# Side-chain replacements in a minibinder for a DUF3617 family protein

Our target is a DUF3617 family protein from Alphaproteobacteria. The site we are looking at combines strands and loops, with hydrophobic side chains lying among polar and acidic ones.

Here is the target: MIRARAALLIGALALATGPAAFGQEETLKAPPVLAGIWVFEADLNEACTFDGQARLMPTETEGEYGCELTARQDCPAIDVTYVVEQSCRASVEEDVLTVRSEIQNFLQGEPSAFYTPDNFQLRIESDSRMDGVLVGADIYPAVWQRADGAIS

And here is our 66-residue starting minibinder: HNFSEDTLKTIIIQFFKLVPGVKGFERSVRAILKLYRENPEVFNKHMTPEQKERLAAYKKEIEALD

All structures and binding changes here are computed, not measured, and reflect how a structure prediction model rates each variant's interface. Every replacement is made in the binder, on the best design so far, which we call the parent sequence.

## p.Phe16Asp

We begin in helix 1, where Phe16 only grazes target Phe114. The variant ranks worse, and the model cannot place it reliably. So faint a contact hardly explains that.

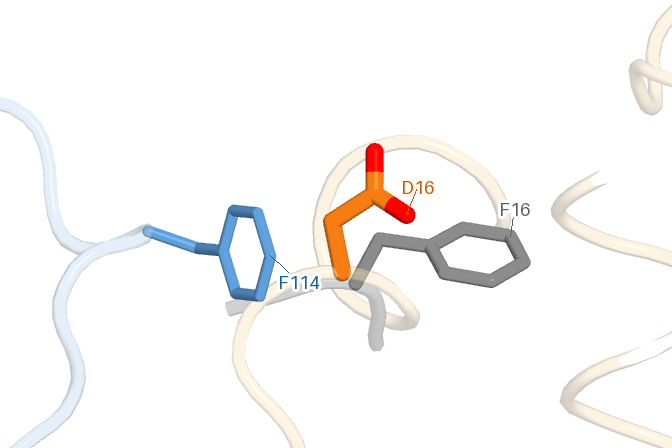
Here is p.Phe16Asp near Phe114, with the old side chain gray, the new one orange and the target blue. The close-ups each come from a single predicted structure, whose polar contacts are dashed; a bond that most other predictions lack is treated as absent in the text.

## p.Phe16Gln

Now uncharged glutamine takes that spot beside target Phe114. Predicted affinity is lower, with no dependable pose. Both substitutes are polar, so the ring may support the binder's own fold.

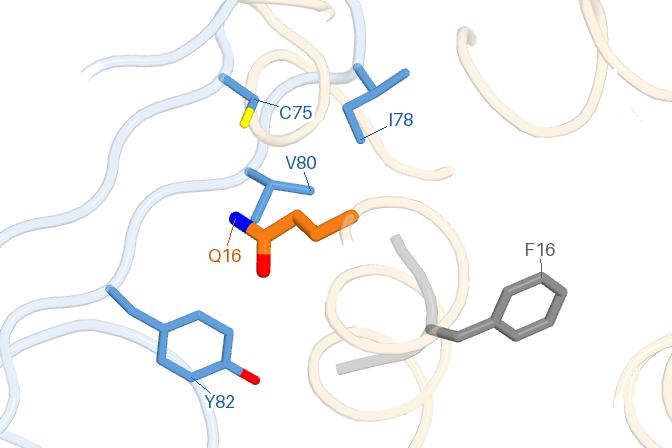
p.Phe16Gln is laid onto the earlier pose near target Ile78, Val80 and Tyr82.

## p.Ile11Glu + p.Arg54Val

Ile11 rests against target Ala47 and Ile78, and Arg54, in helix 4, against target Phe114. This is a poorer predicted binder, its placement uncertain. Burying a charge could be costly, though either replacement may be responsible.

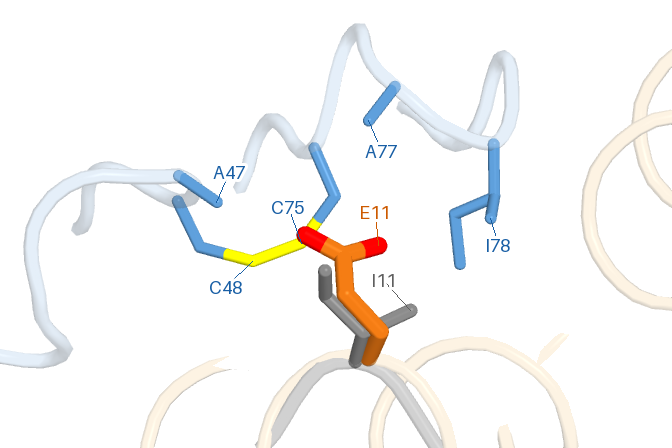
p.Ile11Glu is overlaid on the earlier pose beside target Ala47 and Ile78.

## p.Lys17Met

Lys17, in helix 1, hydrogen-bonds to target Gln73, touches target Tyr82 and Tyr115, and makes backbone hydrogen bonds with target Tyr82 and Ser112. The replacement is predicted to be harmful. No clear pose emerges, perhaps because methionine lacks lysine's charged, hydrogen-bonding tip.

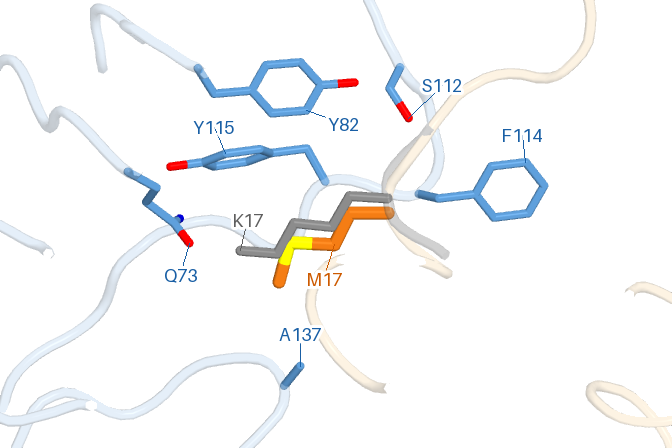
We see p.Lys17Met with target Gln73, Tyr82, Ser112 and Tyr115.

## p.Ala31Val + p.Ile32Lys

Over in helix 2, Ala31 and Ile32 both lean on target Ile78. The pair ranks worse and leaves the docking unresolved. Valine's branching or lysine's charge may disturb that nonpolar contact.

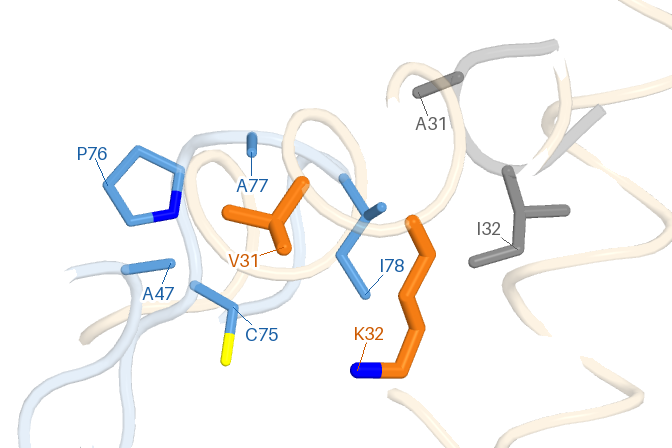
p.Ala31Val + p.Ile32Lys is laid onto the earlier pose near target Pro76, Ala77 and Ile78.

## p.Thr7Ser + p.Thr10Asp

In helix 1, Thr7 lies along target Asn45, Glu46 and Ala47. Thr10 touches target Leu44, Cys48 and Tyr140, and hydrogen-bonds to target Asn45 and Tyr140. The variant is predicted to bind more weakly, without a trustworthy pose. Both positions lose a methyl group, which may loosen the fit.

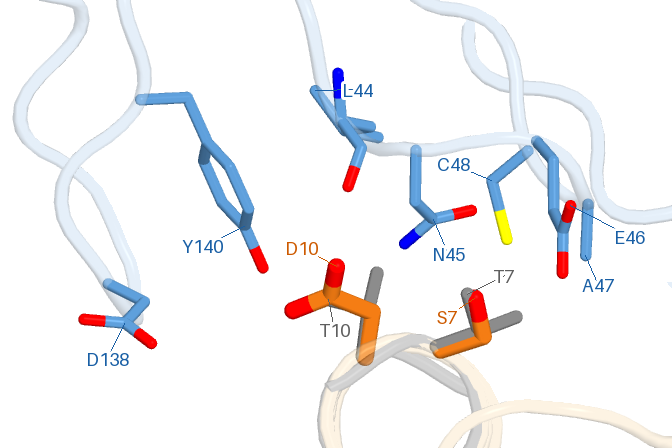
p.Thr7Ser + p.Thr10Asp is overlaid on the earlier pose by target Leu44, Asn45 and Tyr140.

## p.Ile11Lys

What about changing only Ile11, the neighbor of target Ala47 and Ile78? Lysine ranks worse, and its contacts cannot be assigned. A charge probably suits this nonpolar patch poorly.

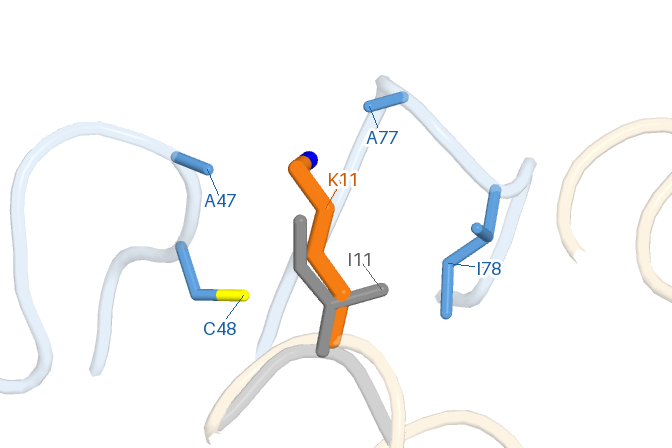
p.Ile11Lys is superimposed on the earlier pose with target Ala47 and Ile78.

## p.Ile11Lys + p.Ala31Leu

Next we pair that lysine with leucine at Ala31, changing two neighbors of target Ile78. Predicted affinity is lower and the pose uncertain. Extra hydrophobic bulk apparently does not offset the lysine.

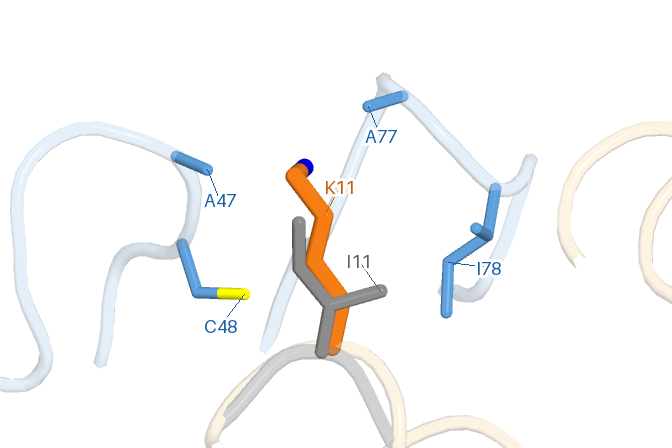
This pair's p.Ile11Lys is laid onto the earlier pose near target Ala47 and Ile78.

## p.Ile11Met

Methionine offers target Ala47 and Ile78 another nonpolar partner in place of Ile11. It gives a poorer predicted binder with no settled placement. Isoleucine's branched shape may therefore matter alongside its hydrophobicity.

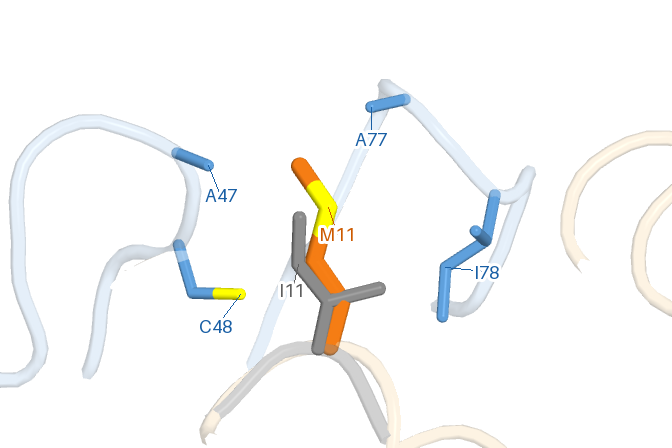
p.Ile11Met is overlaid on the earlier pose beside target Ala47, Ala77 and Ile78.

## p.Thr10Ala

Now we shorten Thr10, which hydrogen-bonds to target Asn45 and Tyr140. The variant ranks worse, so the starting design remains our parent sequence. The model finds no reliable pose, plausibly for want of threonine's hydroxyl and methyl groups.

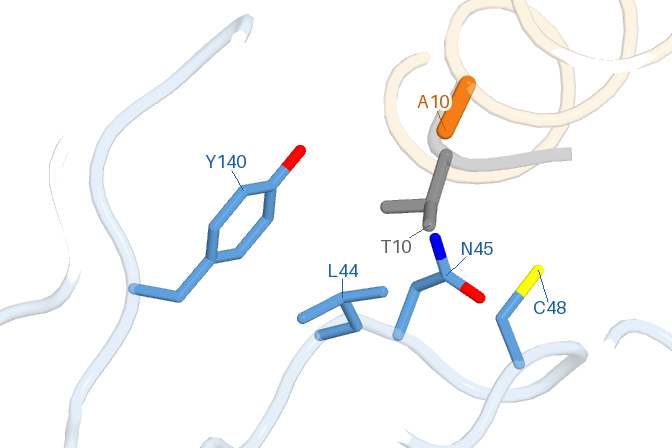
We see p.Thr10Ala with target Leu44, Asn45, Cys48 and Tyr140.

## p.Asp6Lys

Asp6, in helix 1, just brushes target Asn45. With its charge reversed, predicted affinity is higher, and this becomes the parent sequence. Lys6 settles against target Asn45, while binder Thr7 and Thr10 lose their packing with target Asn45 and Cys48, respectively. A positive charge may also suit a target loop that carries Glu46.

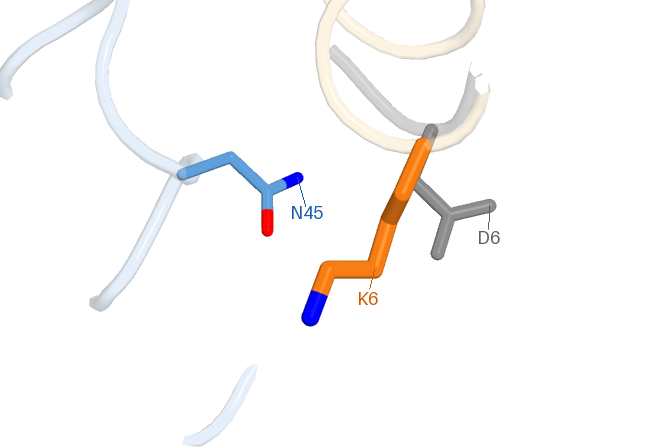
p.Asp6Lys appears beside target Asn45.

## p.Lys9His + p.Gln14Leu

Along the same helix, Lys9 forms a salt bridge with target Asp138, and Gln14 touches target Cys75. This variant ranks far worse and cannot be placed with confidence. Losing the charge, the amide or both could explain it.

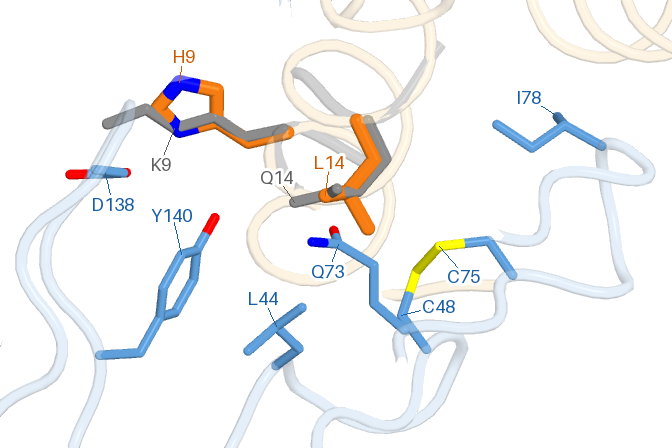
p.Lys9His + p.Gln14Leu is laid onto the earlier pose near target Gln73, Cys75 and Asp138.

## p.Lys9Asn + p.Ile13His

Both Lys9 and Ile13 meet target Asp138, one by charge and one by packing. Predicted affinity is far lower, with the pose unresolved. The shared loss of Lys9 casts suspicion there, but neither variant isolates it.

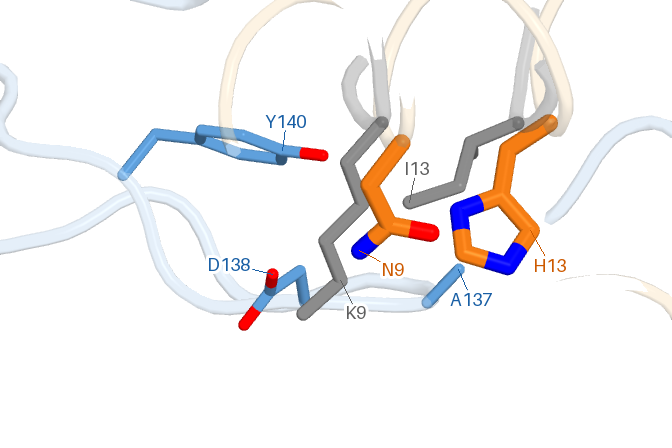
We see p.Lys9Asn + p.Ile13His with target Ala137, Asp138 and Tyr140.

## p.Phe3Asp + p.Val19Asp

Turning to the binder's loops, Phe3 touches target Ala47 and Ala77, and Val19 touches target Ser112 and Phe114. The pair is predicted to be harmful. Asp3 has no lasting contact, Asp19 keeps only target Ser112, and hydrogen bonds to target Gln73, Asp79 and Tyr140 disappear elsewhere. Trading nonpolar contacts for acids probably suits this acidic site badly.

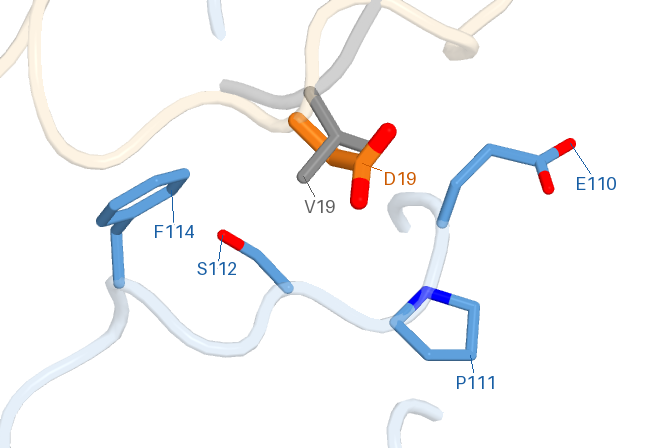
p.Val19Asp appears with target Glu110, Ser112 and Phe114.

## p.Thr10Ala + p.Ala31Lys

We return to Thr10, hydrogen-bonded to target Asn45 and Tyr140, and Ala31, against target Ile78. This is a better predicted binder, and both replacements enter the parent sequence.

The pose shifts. Ala10 touches target Asn45, while Lys31 lies along target Ile78 and Asp79 and hydrogen-bonds to the backbone of target Pro76. Binder Lys6 gains a salt bridge to target Glu46, and binder Lys9 loses its own to target Asp138. Since p.Thr10Ala alone ranks worse on the starting design, Lys31 is the likelier contributor, although it is not tested alone.

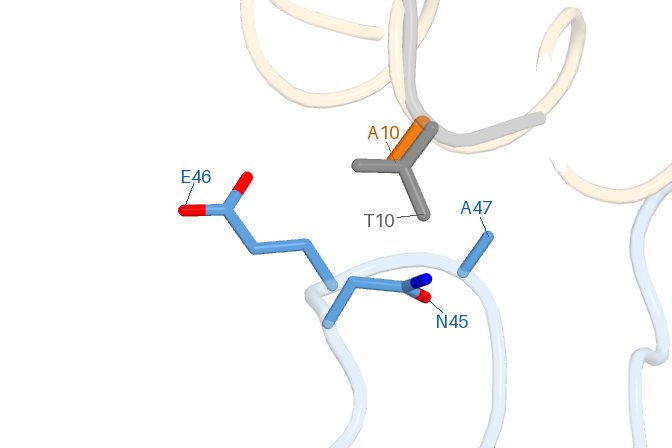
p.Thr10Ala appears by target Asn45, Glu46 and Ala47, with the old binder laid onto the new pose.

## p.Gly21Asn + p.Arg37Glu

Neither Gly21, in a loop, nor Arg37, in helix 2, consistently touches the target. Predicted affinity is about unchanged, and we keep the parent sequence. Binder Ser28 loses a hydrogen bond to target Asp79, but both new residues stay off the interface, probably explaining the tolerance.

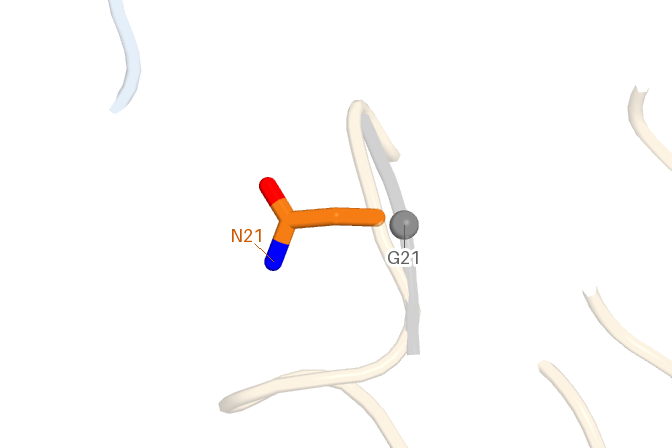
p.Gly21Asn has no target residue close enough to draw.

## p.Thr7Lys + p.Gln14Phe

In the current pose, Thr7 hydrogen-bonds to target Glu46, while Gln14 hydrogen-bonds to target Asn45 and Gln73 and touches target Cys48. The variant is predicted to bind more weakly. Lys7 meets target Glu46 and Ala47, and Phe14 meets target Leu44, Asn45, Cys48 and Tyr140. That packing seemingly cannot repay the lost hydrogen bonds.

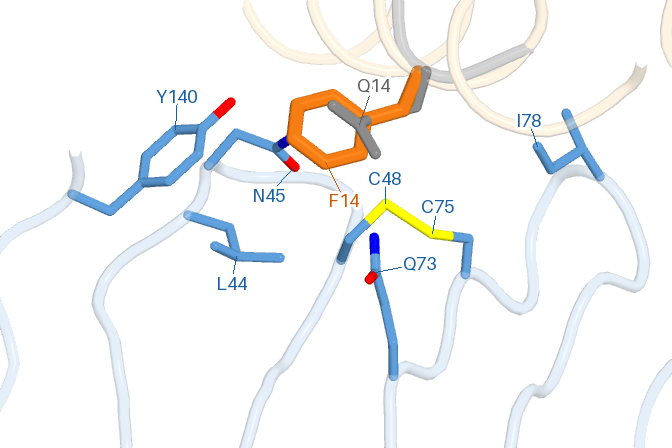
We see p.Gln14Phe among target Leu44, Asn45, Gln73 and Tyr140.

## p.Ala10Thr + p.Gly21Asn

Ala10, touching target Asn45, reverts to threonine, while Gly21, off the interface, becomes asparagine. The variant ranks far better and becomes the parent sequence.

Thr10 hydrogen-bonds to target Asn45 and nestles against target Leu44, Ala47 and Tyr140. Binder Thr7 gains a hydrogen bond to the backbone of target Asn45, though salt bridges to target Glu46 and Asp138 are lost. Asn21 still has no stable contact, so threonine is the likelier cause.

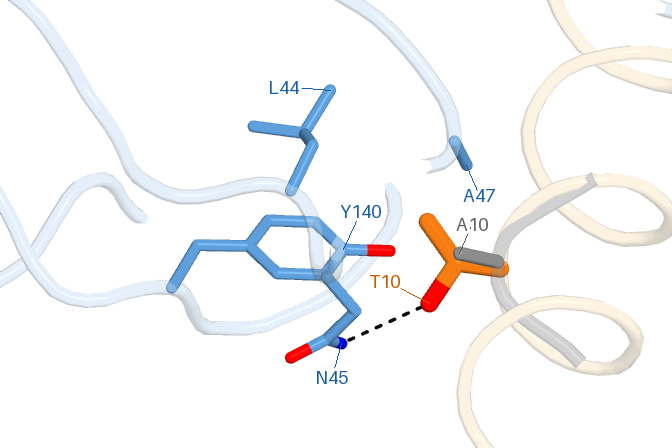
p.Ala10Thr appears with target Leu44, Asn45, Ala47 and Tyr140, the old binder laid onto the new pose.

## What this target wants

Our best design carries p.Asp6Lys + p.Gly21Asn + p.Ala31Lys, with Thr10 restored, and ranks far better than the start.

Here is its sequence: HNFSEKTLKTIIIQFFKLVPNVKGFERSVRKILKLYRENPEVFNKHMTPEQKERLAAYKKEIEALD

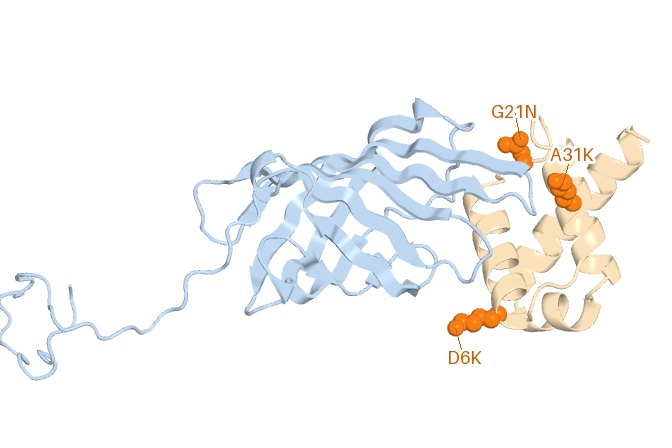
The whole complex shows the target pale blue, the binder pale orange and side chains differing from the start as orange spheres.

The predictions favor an interface built around the binder's helix 1. They prefer threonine at 10, combining packing with a hydrogen bond to target Asn45, and branched, nonpolar isoleucine at 11, beside target Ala47. They favor keeping polar tips at 14 and 17: in the best design, binder Gln14 hydrogen-bonds to target Gln73 and Tyr140, and binder Lys17 reaches target Gln73 and Asp118.

Around that core, they favor lysine at binder position 6 and probably at 31, where a long side chain can lie along target Ile78 and still reach the backbone of target Pro76.

They discourage polar substitutes for binder Phe16 and charge at position 11. On the less certain evidence of paired replacements, they also discourage acids at binder positions 3, 10 and 19, hydrophobic residues at 14, and giving up Lys9.